The target is a DUF1566 domain-containing protein from Vibrio.

Target sequence: METDNHGPTGEFATFRNLEPTRLCAQYNTIGLYGRTNWRLATRDELSSLHSHYGNMFNAKGWATGDFYWSATSSGSNYYRVALGDGVVGSSPLSYHNYASCVSDS

Starting nanobody (both chains are numbered sequentially): QVQLQESGGGLVQPGGSLRLSCAASGSVSSLDDRGWYRQAPGKQREPVAISLTESLHLYAEPVKGRFTISRDNAQNKVYLQMNSLKPEDTAVYYCWLQSFDTGEESWGQGTQVTVSS

Co-folded model of the target and the binder:
């Protein structure tokens, strides 16, 4: 699984839920890094990143000042994961969170 | 309905520069993705650059580092600054917009860019 490393310009960018899905879709349109299967990561995938690396800012320089959107739904909300400490929450579509797209190999 | 009109194409020598402009009118939102595609003779139309927000832009690999997309949300304009142009950049360049709400695509009529010595 490859990541977009929190996006080419997205170090400080946050997104409403629908915007991260469009981000990953446009990555596919442009063929970012030669790939066309980009998608938003699931809650479990984000949690696995934190379990493996710990604080993602310390490990890889990812922004950790806020949560990351996941593709995993929780009713009308979506799960989000803090990649600084691994905390999982859920938020309505009106919230802003970071986004990172992933691509399966 | 969105209407798109390109300008700024022309003939330029290799290594030269051109700036394309696109005026958008109608029901345009700052949330709409917009950008530029191109089509060379005998080839499929391909994406060149896509602007998702005022600060988030994507580029096709062949143009990365040479082309810069920008937008003016107040005037509903999209620009493509093309530097270090190469013969393989020769194509008709189309302005493109995709509605955030519906996914509906809109296209300009195209402007010809020819890079030749």
């Amino acid at each position: 699984m490859e990541t977009d490393n929190h996006g080419p310009t997205g170090e400080f960018a946050t997104f409403r839920n629908l915007e991260p899905t469009r981000l990953c879709a446009q990555y596919n349109t442009i063929g970012l890094y030669g790939r066309t299967n980009w998608r938003l990561a699931t809650r479990d995938e984000l949690s696995s990143l934190h379990s493996h690396y710990g604080n993602m800012f310390n490990a890889k320089g990812w922004a950790t000042g806020d949560f990351y959107w996941s593709a995993t739904s929780s009713g009308s909300n979506y799960y989000r994961v803090a990649l600084g400490d691994g905390v999982v929450g859920s938020s309505p579509l009106s919230y802003h969170n970071y986004a990172s797209c992933v691509s399966d190999s | 309905q969105v209407q798109l009109q390109e300008s700024g194409g022309g003939l330029v020598q290799p290594g030269g520069s051109l700036r394309l402009s696109c005026a958008a009118s109608g029901s345009v939102s700052s949330l709409d993705d917009r950008g530029w595609y191109r089509q060379a003779p005998g080839k499929q139309r391909e994406p060149v650059a896509i602007s998702l927000t005022e600060s988030l832009h994507l580029y096709a690999e062949p143009v990365k580092g040479r082309f810069t997309i920008s937008r003016d949300n107040a005037q509903n304009k999209v620009y493509l600054q093309m530097n270090s142009l190469k013969p393989e950049d020769t194509a008709v360049y189309y302005c493109w917009l995709q509605s955030f709400d519906t996914g509906e695509e809109s296209w300009g009529q195209g402007t010809q860019v020819t890079v030749s010595s």

Every structure and outcome here is a computed prediction, and none has been checked by experiment.

## Y59M

Q: The binder's Tyr59, in CDR2, only grazes the target's Ile30. What does methionine do here?

A: The prediction is essentially unchanged, so the starting design remains the template. Met59 makes the same glancing contact, which suggests that the ring contributes little.

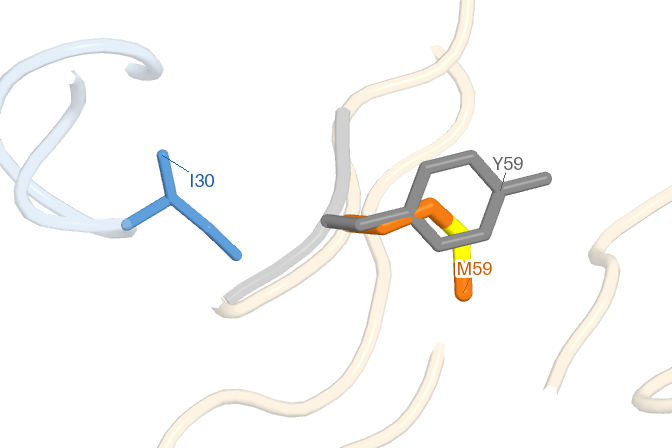
Y59M beside the target's Ile30, with the old side chain gray, the new one orange and target residues blue. These views use one predicted model apiece and draw its polar contacts as dashes; a bond that most other predictions lack is treated as absent in the text.

## Q98E

Q: In CDR3, the binder's Gln98 hydrogen-bonds to the target's Gln26. What if it becomes glutamate?

A: This is a predicted loss, and the mutant has no reliably modelled pose. Glutamate keeps the shape but adds a charge and cannot donate a hydrogen bond, so the pairing with Gln26 may need a neutral amide.

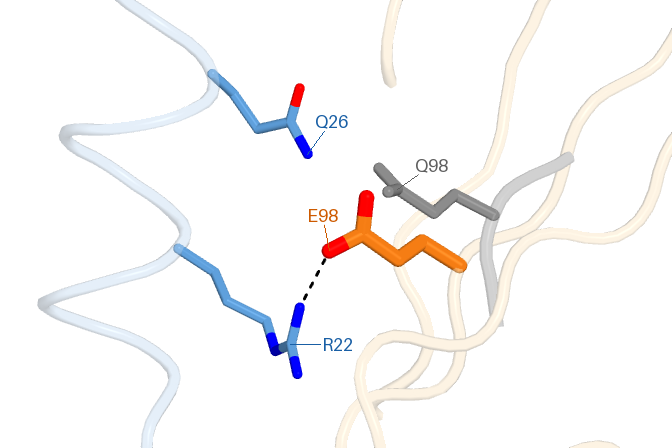
Q98E with the target's Arg22 and Gln26.

## D33Y

Q: Asp33, in the binder's CDR1, forms a salt bridge with the target's Arg22 and both hydrogen-bonds to and rests against its Gln26. How does tyrosine compare?

A: The two come out about level, and the template stays. Tyr33 lies against Arg22 and Gln26, and the binder's Trp96 also reaches Gln26. Meanwhile, binder residues Ile50, Leu52 and Leu56 lose touch with the target's Gln26, Leu23 and Phe15, respectively. The new packing seems to offset what is given up.

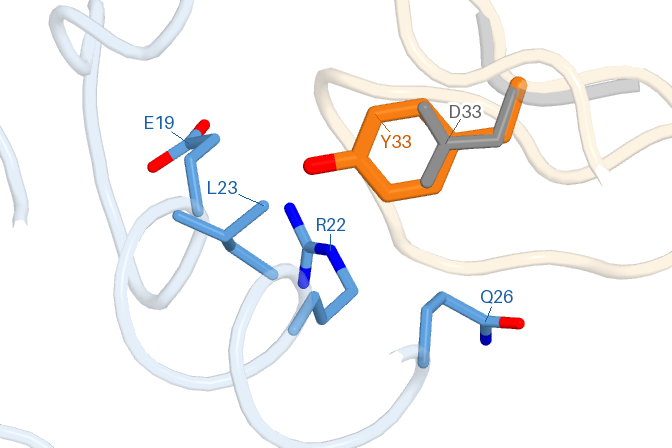
D33Y near the target's Arg22, Leu23 and Gln26, with the old binder laid onto the new pose.

## L52E

Q: The binder's Leu52, in CDR2, sits against Leu23 and Gln26 on a target helix. What happens with glutamate?

A: A predicted loss follows, with no dependable placement of the binder. Pressing a charge against a leucine probably costs the glutamate its surrounding water and offers little in return.

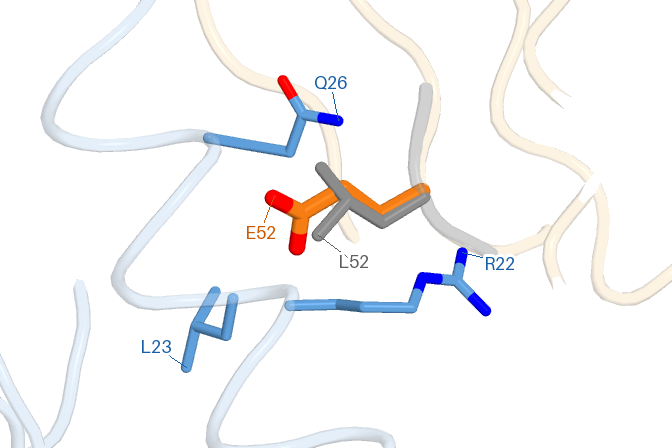
L52E near the target's Arg22, Leu23 and Gln26, with the mutant laid onto the template's pose.

## D33F

Q: What if the binder's Asp33, with its bonds to the target's Arg22 and Gln26, becomes phenylalanine?

A: The result is a predicted gain, and D33F enters the template. Phe33 covers Arg22, Leu23 and Gln26. Elsewhere, the binder's Leu52 picks up the target's Tyr27, Trp96 meets Gln26, and Asp101 forms a salt bridge with Arg16. The binder's Ile50 lets go of Gln26 and Thr29, and its Leu56 leaves Phe15.

Tyrosine makes no contact with Leu23, so a ring without the hydroxyl may settle better into this partly hydrophobic patch.

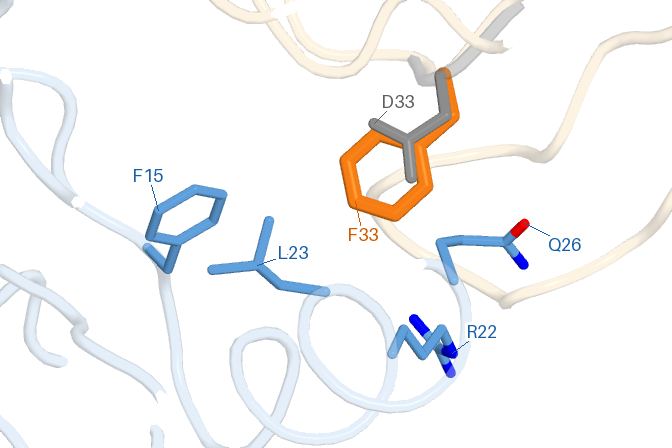
D33F near the target's Arg22, Leu23 and Gln26, with the old binder laid onto the new pose.

## Y59A

Q: The binder's Tyr59 still just brushes the target's Ile30. What comes of trimming it to alanine?

A: There is no real predicted change, and the template keeps tyrosine. Ala59 retains the faint contact. With three quite different side chains faring alike, this position looks peripheral.

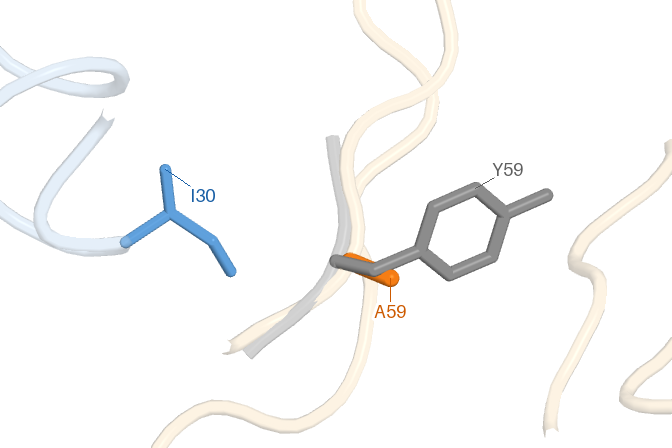
Y59A beside the target's Ile30.

## D101Y

Q: Asp101, in the binder's CDR3, now has a salt bridge to the target's Arg16. How does tyrosine fare in its place?

A: It brings a predicted loss, and the pose becomes uncertain. Tyrosine cannot form the salt bridge, and its bulk may also disturb the loop. This mutant cannot separate the two effects.

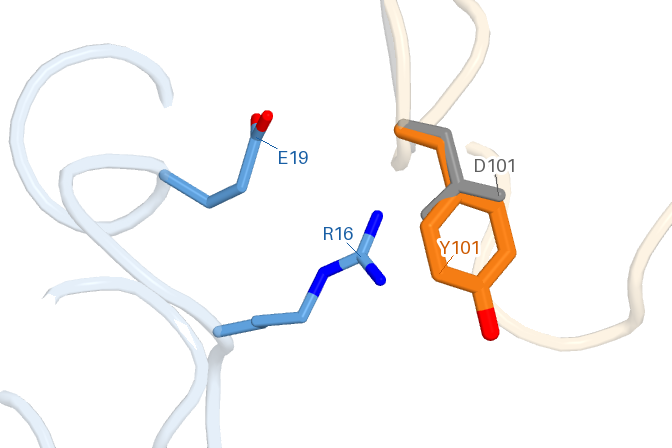
D101Y near the target's Arg16 and Glu19, with the mutant laid onto the template's pose.

## I50G

Q: The binder's Ile50, in CDR2, leans on the target's Ile30. What does glycine do here?

A: The predicted loss is large, and no trustworthy pose emerges. Removing the side chain probably leaves a gap beside Ile30, and glycine's flexibility may loosen the binder's own strand.

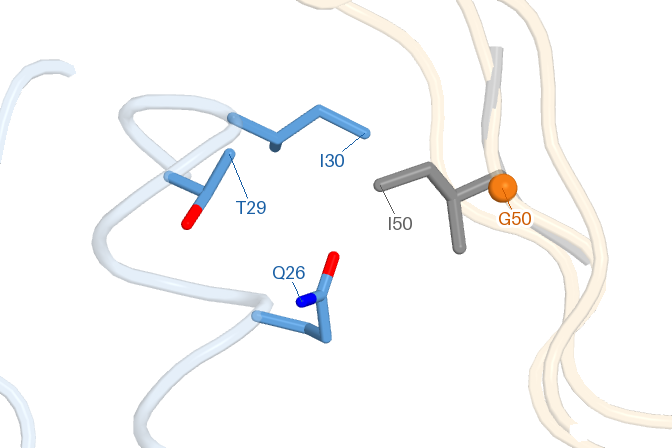
I50G with the target's Gln26, Thr29 and Ile30.

## W96L

Q: At the base of CDR3, the binder's Trp96 lies against the target's Gln26. What if it becomes leucine?

A: This mutant shows a large predicted loss and cannot be placed with confidence. Leucine is also hydrophobic, so the missing ingredient is probably tryptophan's broad, flat ring, which can cover Gln26 and may brace neighbouring binder residues.

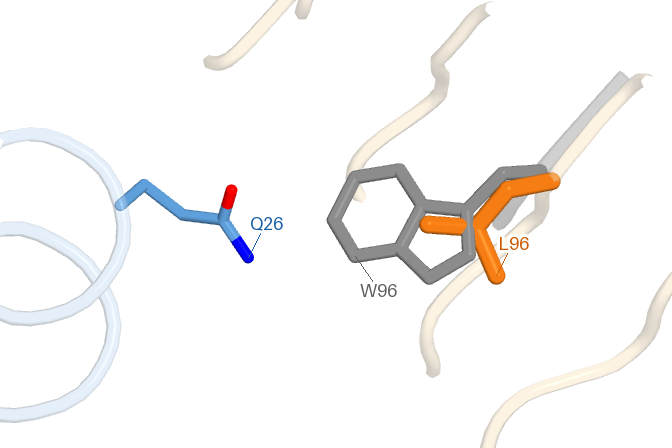
W96L beside the target's Gln26.

## F100W

Q: Phe100, in the binder's CDR3, touches the target's Arg16 and Glu19 and makes a backbone hydrogen bond with Arg22. What is the effect of tryptophan?

A: The prediction holds steady, as does the template. Trp100 keeps the Glu19 contact and the backbone bond but no longer touches Arg16. Extra ring area appears to buy nothing here.

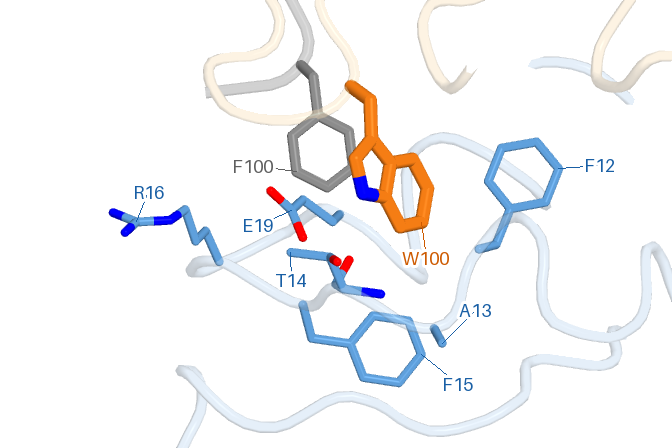
F100W near the target's Phe15, Arg16 and Glu19.

## L58F

Q: The binder's Leu58, in CDR2, nestles among the target's Tyr27, Ile30 and Leu32. How does phenylalanine do?

A: A large predicted loss results, leaving the pose unresolved. The patch is hydrophobic, but a rigid ring may be too bulky for a space that leucine already fills.

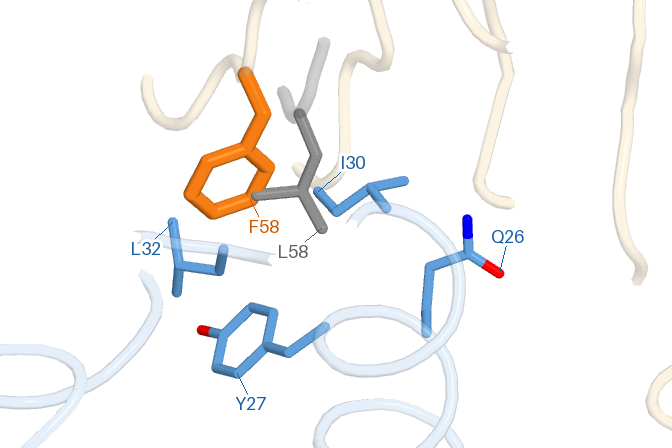
L58F with the target's Tyr27, Ile30 and Leu32.

## F100L

Q: What if leucine replaces the binder's Phe100, which contacts the target's Arg16, Glu19 and Arg22?

A: This gives a predicted gain, and F100L joins D33F in the template. Leu100 touches Phe15 and Glu19 and keeps the backbone bond with Arg22. The binder's Thr53 gains a hydrogen bond to the target's Glu11, while its Asp101 trades the Arg16 salt bridge for a backbone hydrogen bond with Arg22.

A smaller, branched side chain may let the loop seat itself better than either ring does. The Arg16 salt bridge also looks dispensable in this arrangement.

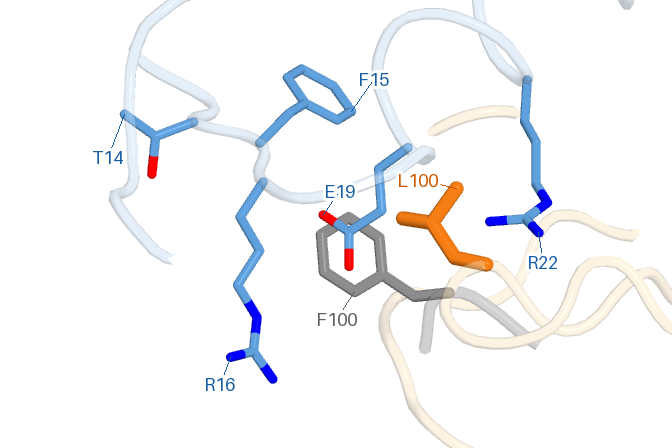
F100L near the target's Phe15, Arg16, Glu19 and Arg22.

## L31K

Q: In this template, the binder's Leu31 in CDR1 has no consistent contact with the target. What does lysine change?

A: The predicted outcome is a tie, so leucine stays. Lys31 forms a salt bridge with the target's Glu19, the binder's Leu100 adds contact with Arg22, and its Asp101 swaps the Arg22 backbone bond for the Arg16 salt bridge. Charge pairs open to water often add little, which may be the case here.

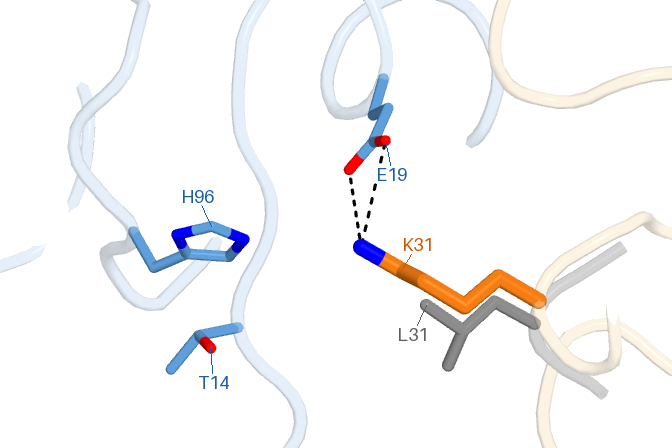
L31K with the target's Thr14, Glu19 and His96.

## L56V

Q: The binder's Leu56, in CDR2, now rests on the target's Pro8. What happens with valine?

A: The mutant takes a large predicted loss. Val56 still touches Pro8 and even adds the target's Glu11, so the contacts do not explain the result. Valine's branch close to the backbone might strain the loop.

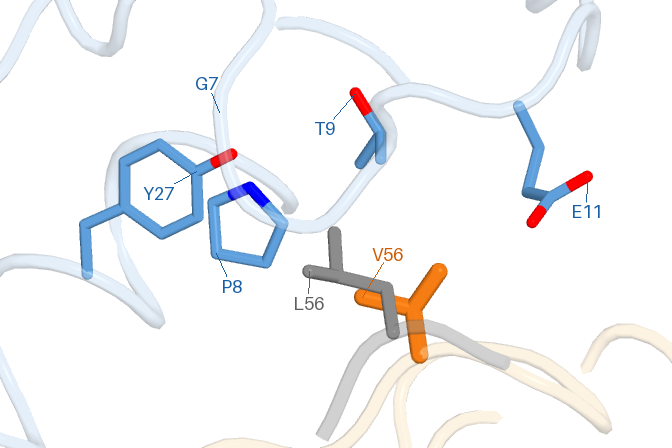
L56V near the target's Pro8, Glu11 and Tyr27.

## F33L

Q: The binder's Phe33 spans the target's Arg22, Leu23 and Gln26. How does leucine compare?

A: It registers a predicted loss. Leu33 touches only Gln26, and a new hydrogen bond from the binder's Asp101 to the target's Asn17 does not compensate. Hydrophobicity alone seems insufficient: phenylalanine probably supplies the reach, without tyrosine's polar tip.

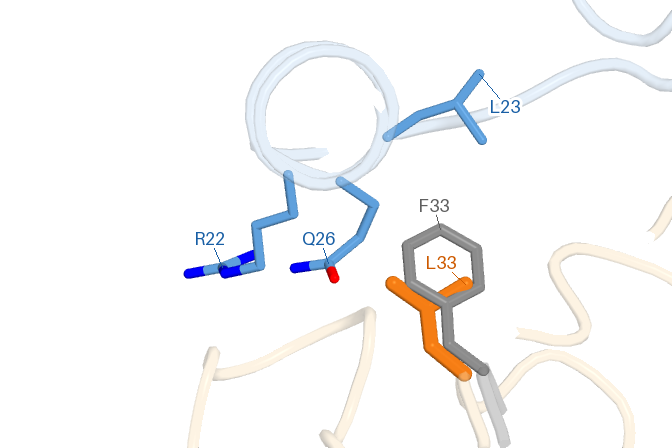
F33L with the target's Arg22, Leu23 and Gln26.

## I50L

Q: The binder's Ile50 still contacts the target's Ile30. What about its isomer, leucine?

A: The edit yields a predicted gain and is carried forward. Leu50 has the same partner, so the contacts offer no explanation. Given the glycine result, this site probably needs hydrophobic bulk, and leucine's branching may fit it more comfortably.

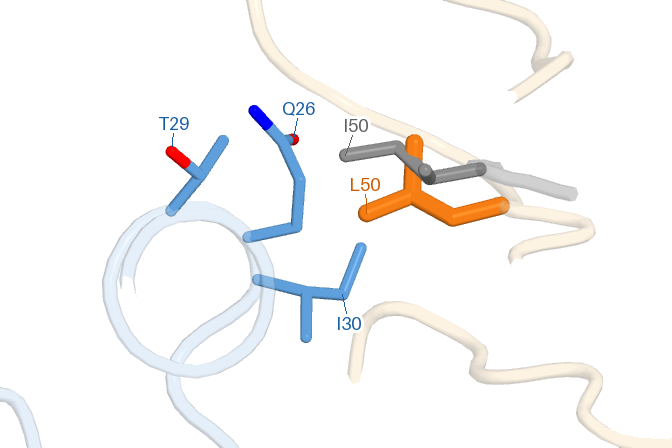
I50L with the target's Gln26, Thr29 and Ile30.

## The final design

The best design combines D33F, I50L and F100L. It shows a large predicted gain over the start, with moderate confidence in the modelled interface.

Final sequence: QVQLQESGGGLVQPGGSLRLSCAASGSVSSLDFRGWYRQAPGKQREPVALSLTESLHLYAEPVKGRFTISRDNAQNKVYLQMNSLKPEDTAVYYCWLQSLDTGEESWGQGTQVTVSS

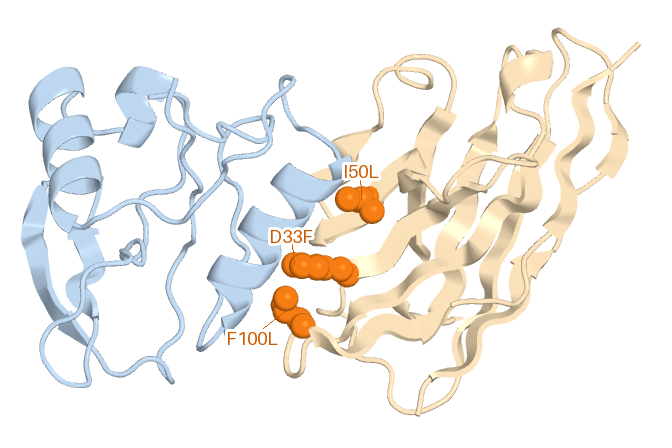
The final complex, with the target pale blue, the binder pale orange and side chains that differ from the start as orange spheres.

## What this target wants

The predictions favor a binder that covers the target's helical face from Glu19 to Ile30 with well-fitted, mostly nonpolar side chains. Around the target's Arg22, Leu23 and Gln26, they favor phenylalanine at binder position 33, leucine at 52, tryptophan at 96 and a neutral glutamine at 98. Toward the target's Tyr27 and Ile30, they favor leucines at binder positions 50, 56 and 58, with framework Pro47 alongside.

At the edges, the binder's Leu100 meets the target's Phe15 and Glu19, and aspartate is preferred to tyrosine at binder position 101. Binder residues 100 to 102 make backbone hydrogen bonds with the target's Arg22, while the binder's Thr53 and Ser55 bond to Glu11. Binder positions 31 and 59 tolerate the edits tried.

The edits to avoid, by these predictions, are glutamate at binder position 52 or 98, smaller side chains at 50, 56 or 96, leucine in place of the ring at 33, and a ring at 58. Close fit appears to matter more here than added bulk or another salt bridge.